# Reading a nanobody interface with BolA, one mutation at a time

The target is the cell division protein BolA from Gammaproteobacteria.

Target sequence: MNPQARKQAIIDKLTATLHPIYLDVIDESYQHIGHAGAKDGRSHFAINIVSPVFTDKPKVARHQFIYGALGDLMTTDIHALRIIAAKAPEE

Starting nanobody, numbered sequentially rather than by an antibody scheme: QVQLVESGGGLVQAGGSLRLSCAASRYTDDGSLMAWFRRAPGKEREFVAAIGWGGDFTYYADSVKGRFTISRDHAKNTVSLQMNSLRPEDTAVYYCAIKKRGGVLLISEYYEYWGQGTRVTVSA

Predicted structure:
């Protein structure tokens, strides 16, 4: 799968389920080219997300919402996901 | 092809109420979000409220929280915006819209389908 299509699939999944007011998806896979740990060929991503669905939720629940929204991508396309921030709009 | 038709606009005194409706036709509902935007004269289009197709997600702009209520009637395939305690700054053309995939909630460019708009005028 090309890197841009993978990134767009992540964006599509997050926006369809979590309805963010702000979303930034960062492809960090370039930092790992030639890295011995890149054995599965999947990608590294970081995200910043602000979503109303996180209102009054603890951080564990917010992360679970993100993993749930990504679904199969967490097993097929994402090797590592770094959640930089998962905030509610009032935060 | 999705078509959105707004109705219910009009002239009302400050403190009054109006109910806007948006009828959707040929609409596929998977993962879609419907929203109201408004455009005051000389201003850019701004987000007002959104509702998920299932009805369990709602979000409001700070300027309308507690005064406006968005709701959906699946049987009639309509979305409504109940506007209470209206103020002169609520004067605008109100648009119903359906969000594109891959976009964020507040930015009008991420909305694929738009109604023609219905005018709301709130007199002092």
């Amino acid at each position: 799968m090309n890197p841009q299509a993978r990134k767009q699939a992540i964006i599509d999944k997050l926006t369809a389920t979590l309805h963010p007011i702000y979303l930034d998806v960062i492809d960090e896979s370039y930092q790992h080219i030639g890295h011995a740990g890149a054995k599965d060929g999947r990608s590294h991503f970081a995200i910043n997300i602000v979503s109303p669905v996180f209102t009054d939720k603890p951080k564990v629940a917010r992360h679970q919402f993100i993993y749930g929204a990504l679904g199969d991508l967490m097993t097929t396309d994402i090797h590592a996901l770094r959640i930089i921030a998962a905030k509610a709009p009032e935060e | 092809q999705v078509q959105l038709v707004e109705s219910g606009g009009g002239l009302v005194q400050a403190g009054g109420s109006l109910r806007l409706s948006c009828a959707a036709s040929r609409y596929t509902d998977d993962g879609s979000l419907m929203a109201w935007f408004r455009r005051a004269p000389g201003k850019e289009r701004e987000f007002v409220a959104a509702i998920g197709w299932g009805g369990d997600f709602t979000y409001y702009a700070d300027s309308v929280k507690g005064r406006f209520t968005i709701s959906r009637d699946h049987a009639k395939n309509t979305v409504s915006l109940q506007m209470n305690s209206l103020r002169p700054e609520d004067t605008a053309v109100y648009y119903c819209a359906i969000k594109k995939r891959g976009g964020v909630l507040l930015i009008s460019e991420y909305y694929e389908y738009w109604g023609q708009g219905t005018r709301v005028t709130v007199s002092a």

All structures and binding changes described here are computed predictions, not laboratory measurements.

## The surface around target His19, Ile21 and Pro52

Step 1 is F57P. Binder Phe57, in CDR2, rests against target His19, Pro52 and Val53. Does this mutation help, hurt or make no difference?

Result: It is predicted to be about neutral, so the starting design remains the incumbent, the best so far and the basis for the next mutation. Pro57 keeps target Pro52 and Val53 but loses His19. That histidine now meets binder Leu105 and hydrogen bonds with binder Lys99, which also bonds to the backbone of target Thr15. These gains may offset the smaller ring.

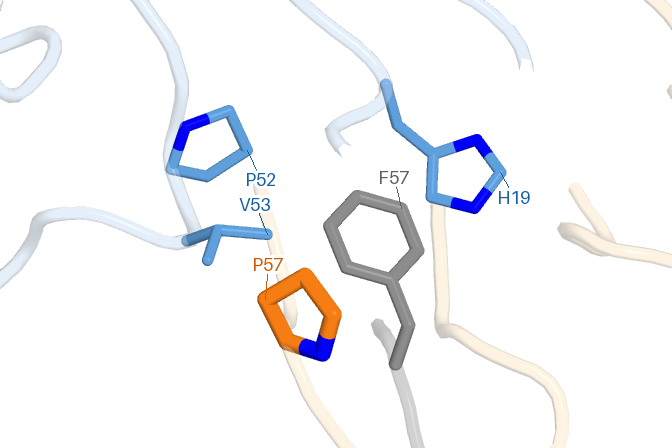
F57P is shown with the old side chain in gray, the new one in orange, and target His19, Pro52 and Val53 in blue. Here and below, any dashes link polar atoms that lie close in one sampled model; the text counts only contacts that most of the models share.

Step 2 is L105E. Binder Leu105, in CDR3, lies against target Ile21 and shares a backbone-to-backbone hydrogen bond with target Pro20. Does glutamate enhance binding?

Result: No, predicted binding falls sharply, and the variant has no reliable bound position. The likely reason is that a charged group must shed water to sit beside isoleucine and receives little in return.

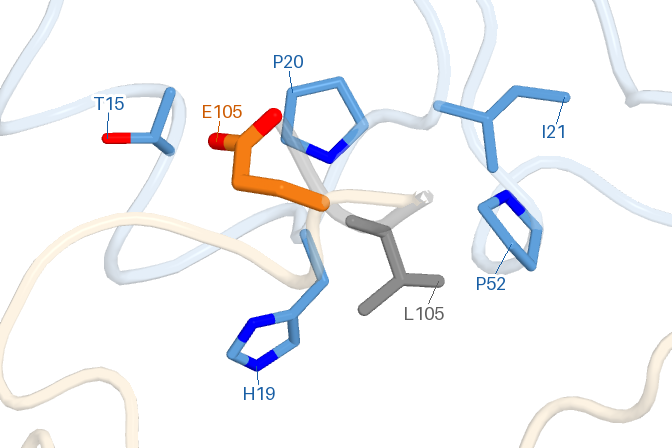
L105E is overlaid on the earlier design's pose, near target His19, Pro20, Ile21 and Pro52.

Step 3, L105Y, replaces the same leucine beside target Pro20 and Ile21 with an aromatic residue. Does the variant retain, exceed or fall short of the incumbent's binding?

Result: It falls far short in the prediction, with no dependable arrangement of the two chains. Tyrosine offers plenty of nonpolar surface, but its long, rigid side chain probably fits poorly where leucine sits.

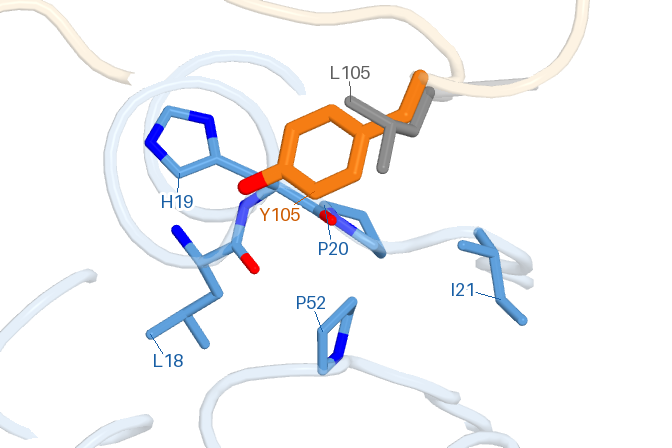
L105Y is overlaid on the earlier design's pose, near target Leu18, His19, Pro20, Ile21 and Pro52.

Step 4 is Y59W. Binder Tyr59, in CDR2, spans target Ile21, Pro52 and Pro89. What does tryptophan do to the strength of the complex?

Result: It weakens the modelled complex, and the placement becomes too uncertain to read new contacts. Aromatic rings often pair well with prolines, so the trouble may lie in the size and shape of the double ring.

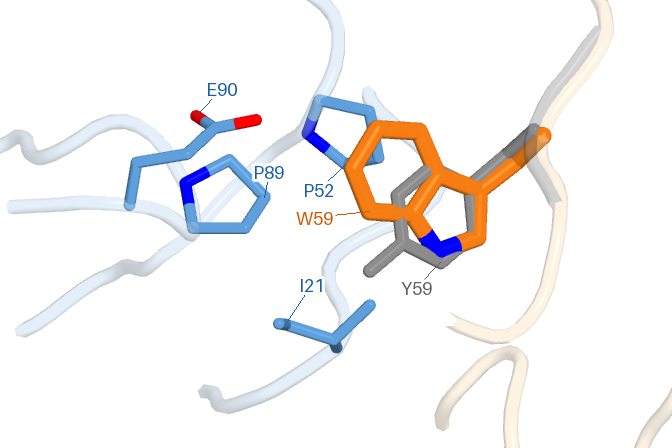
Y59W is shown with target Ile21, Pro52, Pro89 and Glu90.

## CDR3 beside the target helix

Step 5 is G102P. Binder Gly102 only grazes Asp12 and Thr15 on a target helix. Would you rate proline here as helpful, harmful or neutral?

Result: It helps predicted binding, and G102P is carried forward in the new incumbent. Pro102 presses against target Asp12 and Ala16. Elsewhere, binder Lys99 gains a hydrogen bond to the backbone of target Thr15, and binder Leu105 reaches target His19. Proline supplies carbon surface that glycine lacks, and it may also steady the loop in a useful shape.

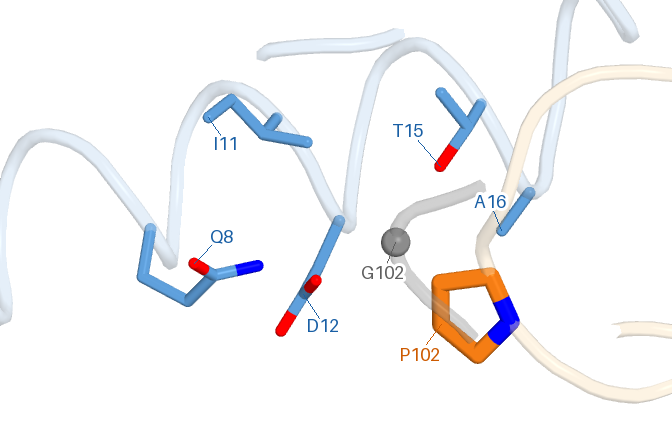
G102P is shown with target Gln8, Ile11, Asp12, Thr15 and Ala16.

## CDR2 and CDR3 around target His19

Step 6 is F57N, which puts a small amide in place of the binder ring covering target His19, Pro52 and Val53. Does this variant bind better?

Result: No, it is expected to bind much more weakly, and no convincing complex emerges. Proline was tolerated here in the starting design, which suggests that the position needs nonpolar surface more than aromaticity. Asparagine provides little of it.

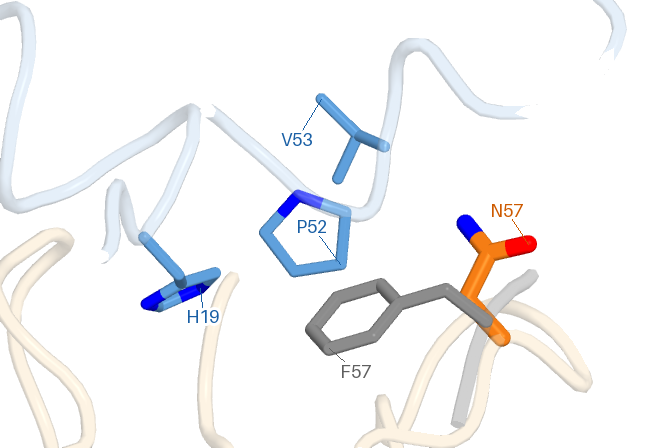
F57N is placed on the earlier design's pose beside target His19, Pro52 and Val53.

Step 7, F57S, offers serine in place of the same phenylalanine against target His19, Pro52 and Val53. Does it match, beat or trail the incumbent?

Result: Its predicted binding trails by a wide margin, and the nanobody cannot be placed with confidence. As with asparagine, a short polar side chain seems a poor partner for the target's proline and valine.

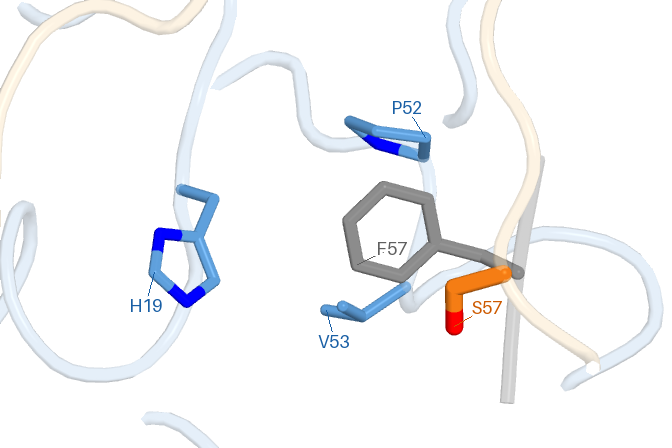
F57S is placed on the earlier design's pose beside target His19, Pro52 and Val53.

Step 8 is L105Y, now in a binder carrying Pro102. Here Leu105 touches target His19 as well as Ile21 and keeps its backbone bond to target Pro20. How does tyrosine affect the strength of this complex?

Result: It greatly weakens the predicted complex, again leaving the binding mode unresolved. The change at binder position 102 apparently makes no room for a bulky ring at 105.

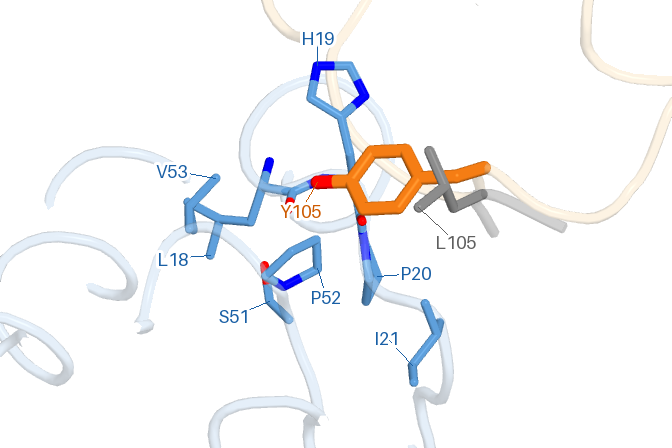
L105Y is overlaid on the earlier design's pose, with target residues including His19, Pro20, Ile21, Pro52 and Val53.

## CDR1 and target His19

Step 9 is L33S. Binder Leu33, in CDR1, leans on target His19, and serine is both smaller and more polar. Does the exchange help, hurt or leave binding alone?

Result: It helps in the prediction, and L33S joins G102P in the incumbent. Ser33 only brushes target His19, while binder Val104 gains contact with target Tyr22. Binder Lys99 loses its bond to target Thr15, and binder Pro102 loses target Ala16. These mixed changes do not clearly explain the improvement.

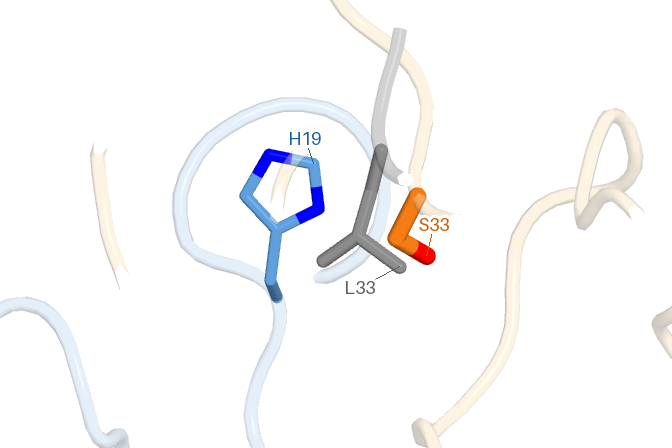
L33S is shown with target His19.

Step 10 is S32D. Binder Ser32 makes only glancing contact with target His19. Does aspartate enhance binding?

Result: No, it reduces predicted binding. Asp32 finds no consistent partner on the target. Binder Ser33 gains a hydrogen bond to target His19 and binder Pro102 regains target Ala16, but binder Val104 loses its packing against target Pro20 and Tyr22. That nonpolar contact may be worth more than the gains.

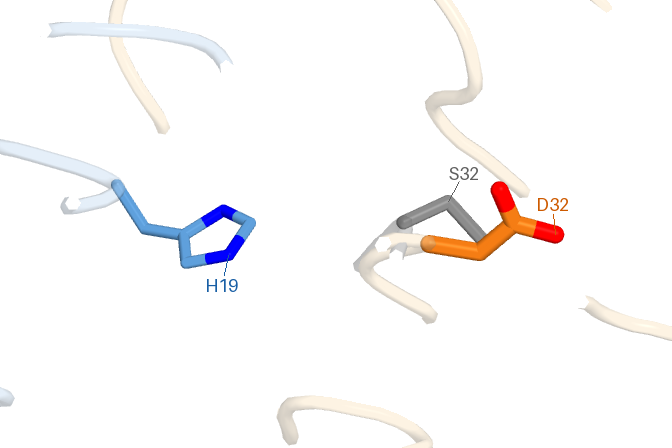
S32D is shown with target His19.

Step 11 is G31N. Binder Gly31 hydrogen bonds through its backbone to target His19. Does the asparagine variant retain, exceed or fall short of the incumbent's binding?

Result: It roughly retains the predicted binding, and the mutation is not kept. Asn31 lightly touches target Ala16 and His19, binder Ser33 picks up a hydrogen bond to that histidine, and binder Val104 loses target Tyr22. One bond to the histidine may be standing in for another.

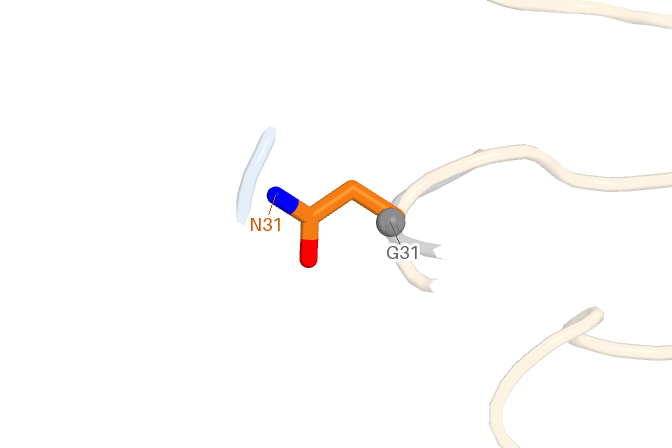
G31N is shown with no target residue close enough to be drawn.

## CDR1, CDR2 and the region of target His19 and Pro52

Step 12 is Y59W, this time in the binder with Ser33 and Pro102. Its Tyr59 still lies across target Ile21, Pro52 and Pro89. What does the larger ring do to the complex?

Result: It weakens the computed interaction severely, and no trustworthy pose remains. A loss in both backgrounds supports the inference that tryptophan's shape is a poor match for this patch.

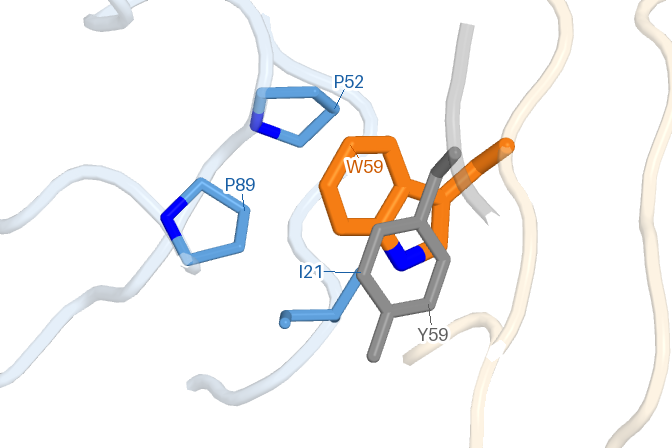
Y59W is shown with target Ile21, Pro52 and Pro89.

Step 13, S33T, adds a methyl group to binder Ser33, which just reaches target His19. Is that helpful, harmful or neutral?

Result: It is very harmful to predicted binding, and the nanobody's position becomes uncertain. Size alone cannot be the cause, since earlier designs accommodate the larger leucine. Threonine branches right next to the backbone and might disturb the local conformation, but there are no reliable contacts to confirm this.

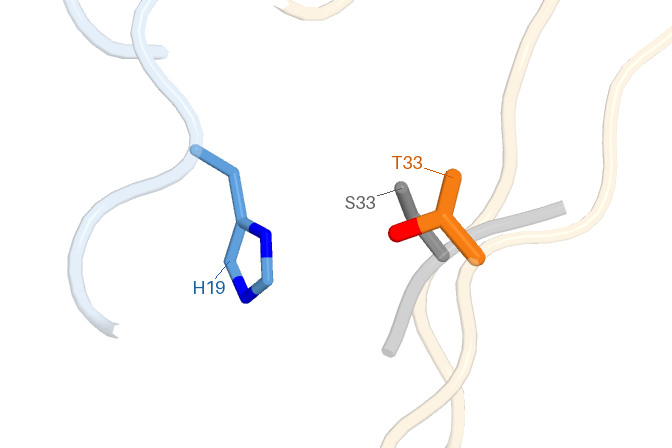
S33T is shown with target His19.

Step 14 applies F57S to the current incumbent, whose Phe57 still covers target His19, Pro52 and Val53. With serine also at binder position 33, does the mutation improve binding?

Result: No, modelled binding drops steeply, without a well-defined complex. The need for a nonpolar partner on this surface appears to hold whether binder residue 33 is leucine or serine.

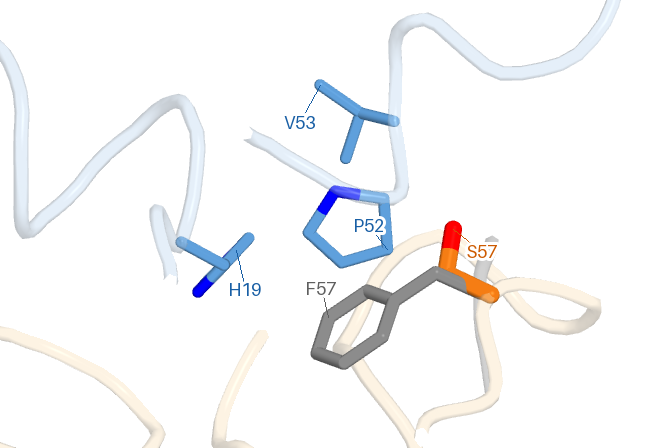
F57S is superimposed on the earlier design's pose with target His19, Pro52 and Val53.

## CDR3 along target Thr15 to Tyr22

Step 15 is L105V. Binder Leu105 now nestles among target His19, Ile21 and Pro52, with its backbone bonded to that of target Pro20. Does valine keep, surpass or fall below the incumbent's binding?

Result: It is predicted to fall far below, and no credible bound arrangement appears. Valine is nonpolar but shorter, and it branches earlier. Taken with glutamate and tyrosine, it suggests that this site selects for leucine's reach and shape as well as its hydrophobicity.

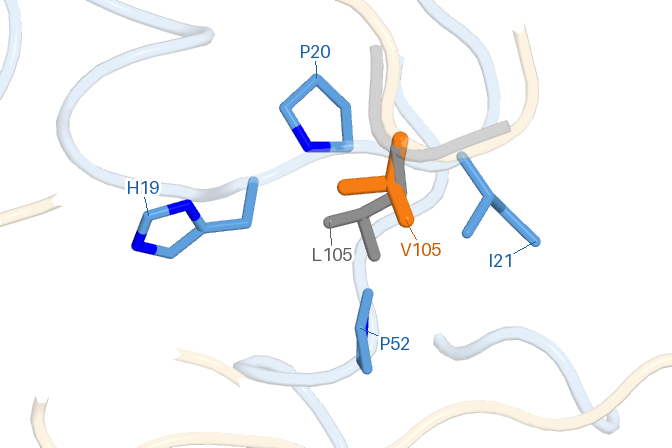
L105V is shown with target His19, Pro20, Ile21 and Pro52.

Step 16 is G103L. The backbone of binder Gly103 forms a hydrogen bond with target Thr15. What does adding a leucine side chain do to the strength of the complex?

Result: It greatly weakens the predicted complex, whose geometry is left in doubt. Glycine may allow a turn, or a close approach to the helix, that leucine cannot manage.

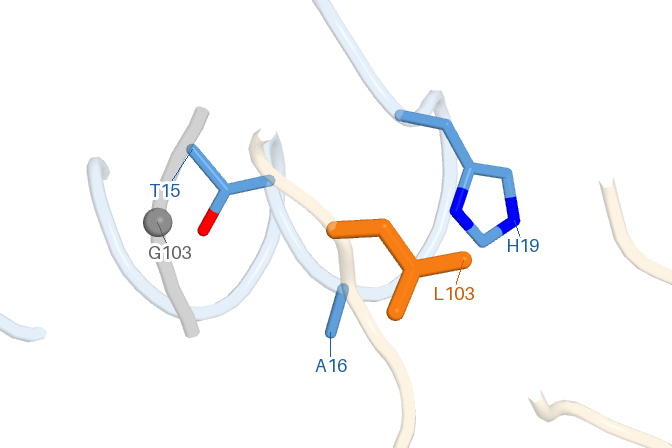
G103L is overlaid on the earlier design's pose beside target Thr15, Ala16 and His19.

Step 17 is K99V. In the incumbent, binder Lys99 has only marginal contact with target Thr15. Does valine help, hurt or change nothing?

Result: It hurts predicted binding badly, and the chains find no reliable fit. The slight contact does not account for so large a loss. Lysine does bond to the backbone of target Thr15 in related designs, which valine's side chain cannot do, and it may also support the shape of CDR3.

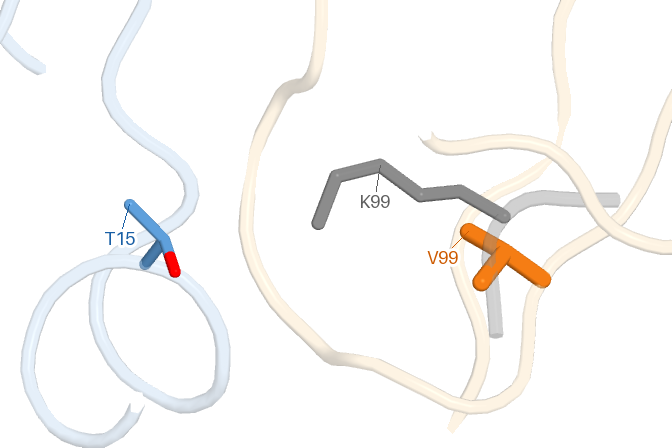
K99V is overlaid on the earlier design's pose beside target Thr15.

Step 18 is V104L. Binder Val104 sits against target Pro20, Ile21 and Tyr22, where a loop runs into a strand. Does leucine enhance binding?

Result: Yes, predicted binding improves greatly, and V104L joins L33S and G102P in the incumbent. Leu104 packs against target Pro20 and Tyr22, though no longer Ile21, and binder Pro102 regains target Ala16. The longer side chain plausibly fits the proline and tyrosine rings more snugly, so quality of fit may matter more than breadth of contact.

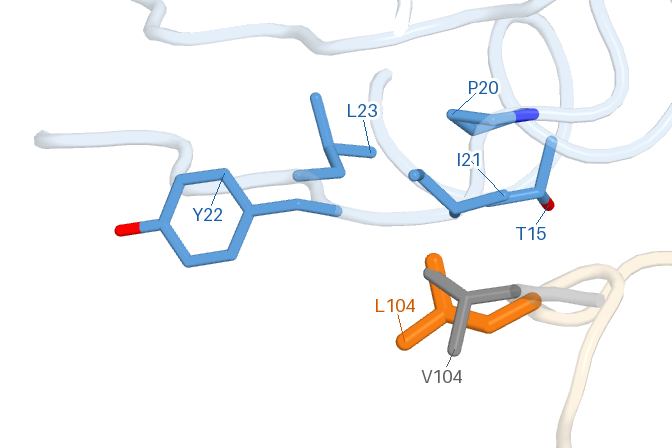
V104L is shown with target Thr15, Pro20, Ile21, Tyr22 and Leu23.

## The patch at target Ile21, Pro52 and Pro89

Step 19 is Y59L, exchanging the binder ring that bridges target Ile21, Pro52 and Pro89 for an aliphatic side chain. Does the variant retain, exceed or fall short of the incumbent's binding?

Result: Its predicted binding falls far short. Leu59 only skims target Ile21 and Pro52 and loses Pro89. With leucine apparently too short and tryptophan probably too broad, tyrosine seems the closest fit of the three.

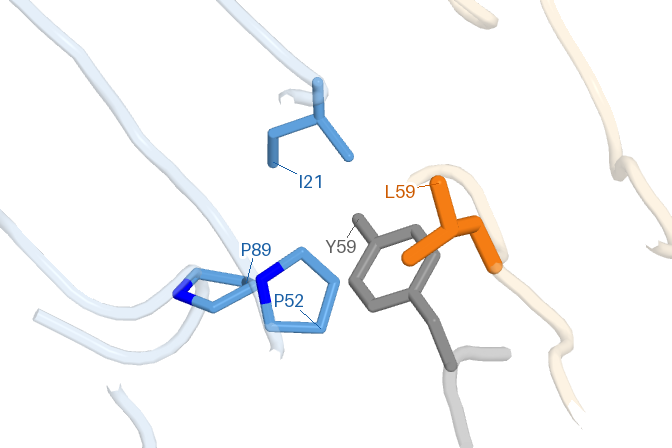
Y59L is shown with target Ile21, Pro52 and Pro89.

## The whole interface

The best design overall is L33S+G102P+V104L. Its predicted binding is far better than that of the starting nanobody, and its interface is modelled with confidence.

Final sequence: QVQLVESGGGLVQAGGSLRLSCAASRYTDDGSSMAWFRRAPGKEREFVAAIGWGGDFTYYADSVKGRFTISRDHAKNTVSLQMNSLRPEDTAVYYCAIKKRPGLLLISEYYEYWGQGTRVTVSA

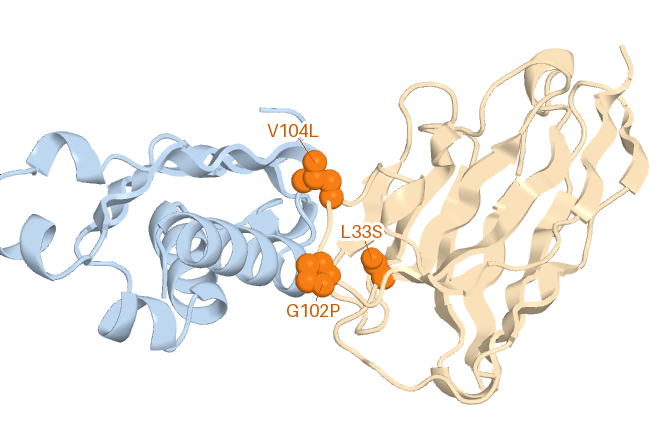
The final complex is shown with the target in pale blue, the binder in pale orange, and the side chains that differ from the start as orange spheres.

The predictions favor closely fitted nonpolar side chains over target His19 to Tyr22 and the neighboring Pro52, Val53 and Pro89. In the binder's CDR3, that means leucine at 104 for target Pro20 and Tyr22, and leucine at 105 for target His19 and Ile21, with a backbone bond to Pro20. In CDR2, it means tyrosine at 59 and a nonpolar ring at 57, where phenylalanine serves and proline does about as well in the starting design. Binder Leu106 also touches target Ile21, and binder framework residue Lys65 forms a salt bridge with target Glu90, though no step tests either.

Along the target helix, the models favor binder Pro102 against target Asp12 and Ala16, with binder Lys99 and Gly103 hydrogen bonding to target Thr15. In CDR1 they prefer serine at 33, while position 31 accepts glycine or asparagine.

The binder changes that the predictions advise against are small polar residues at 57, tryptophan or leucine at 59, and glutamate, tyrosine or valine at 105, along with aspartate at 32, threonine at 33, valine at 99 and leucine at 103. For predicted binding to this surface, a side chain needs suitable length and branching as well as suitable chemistry.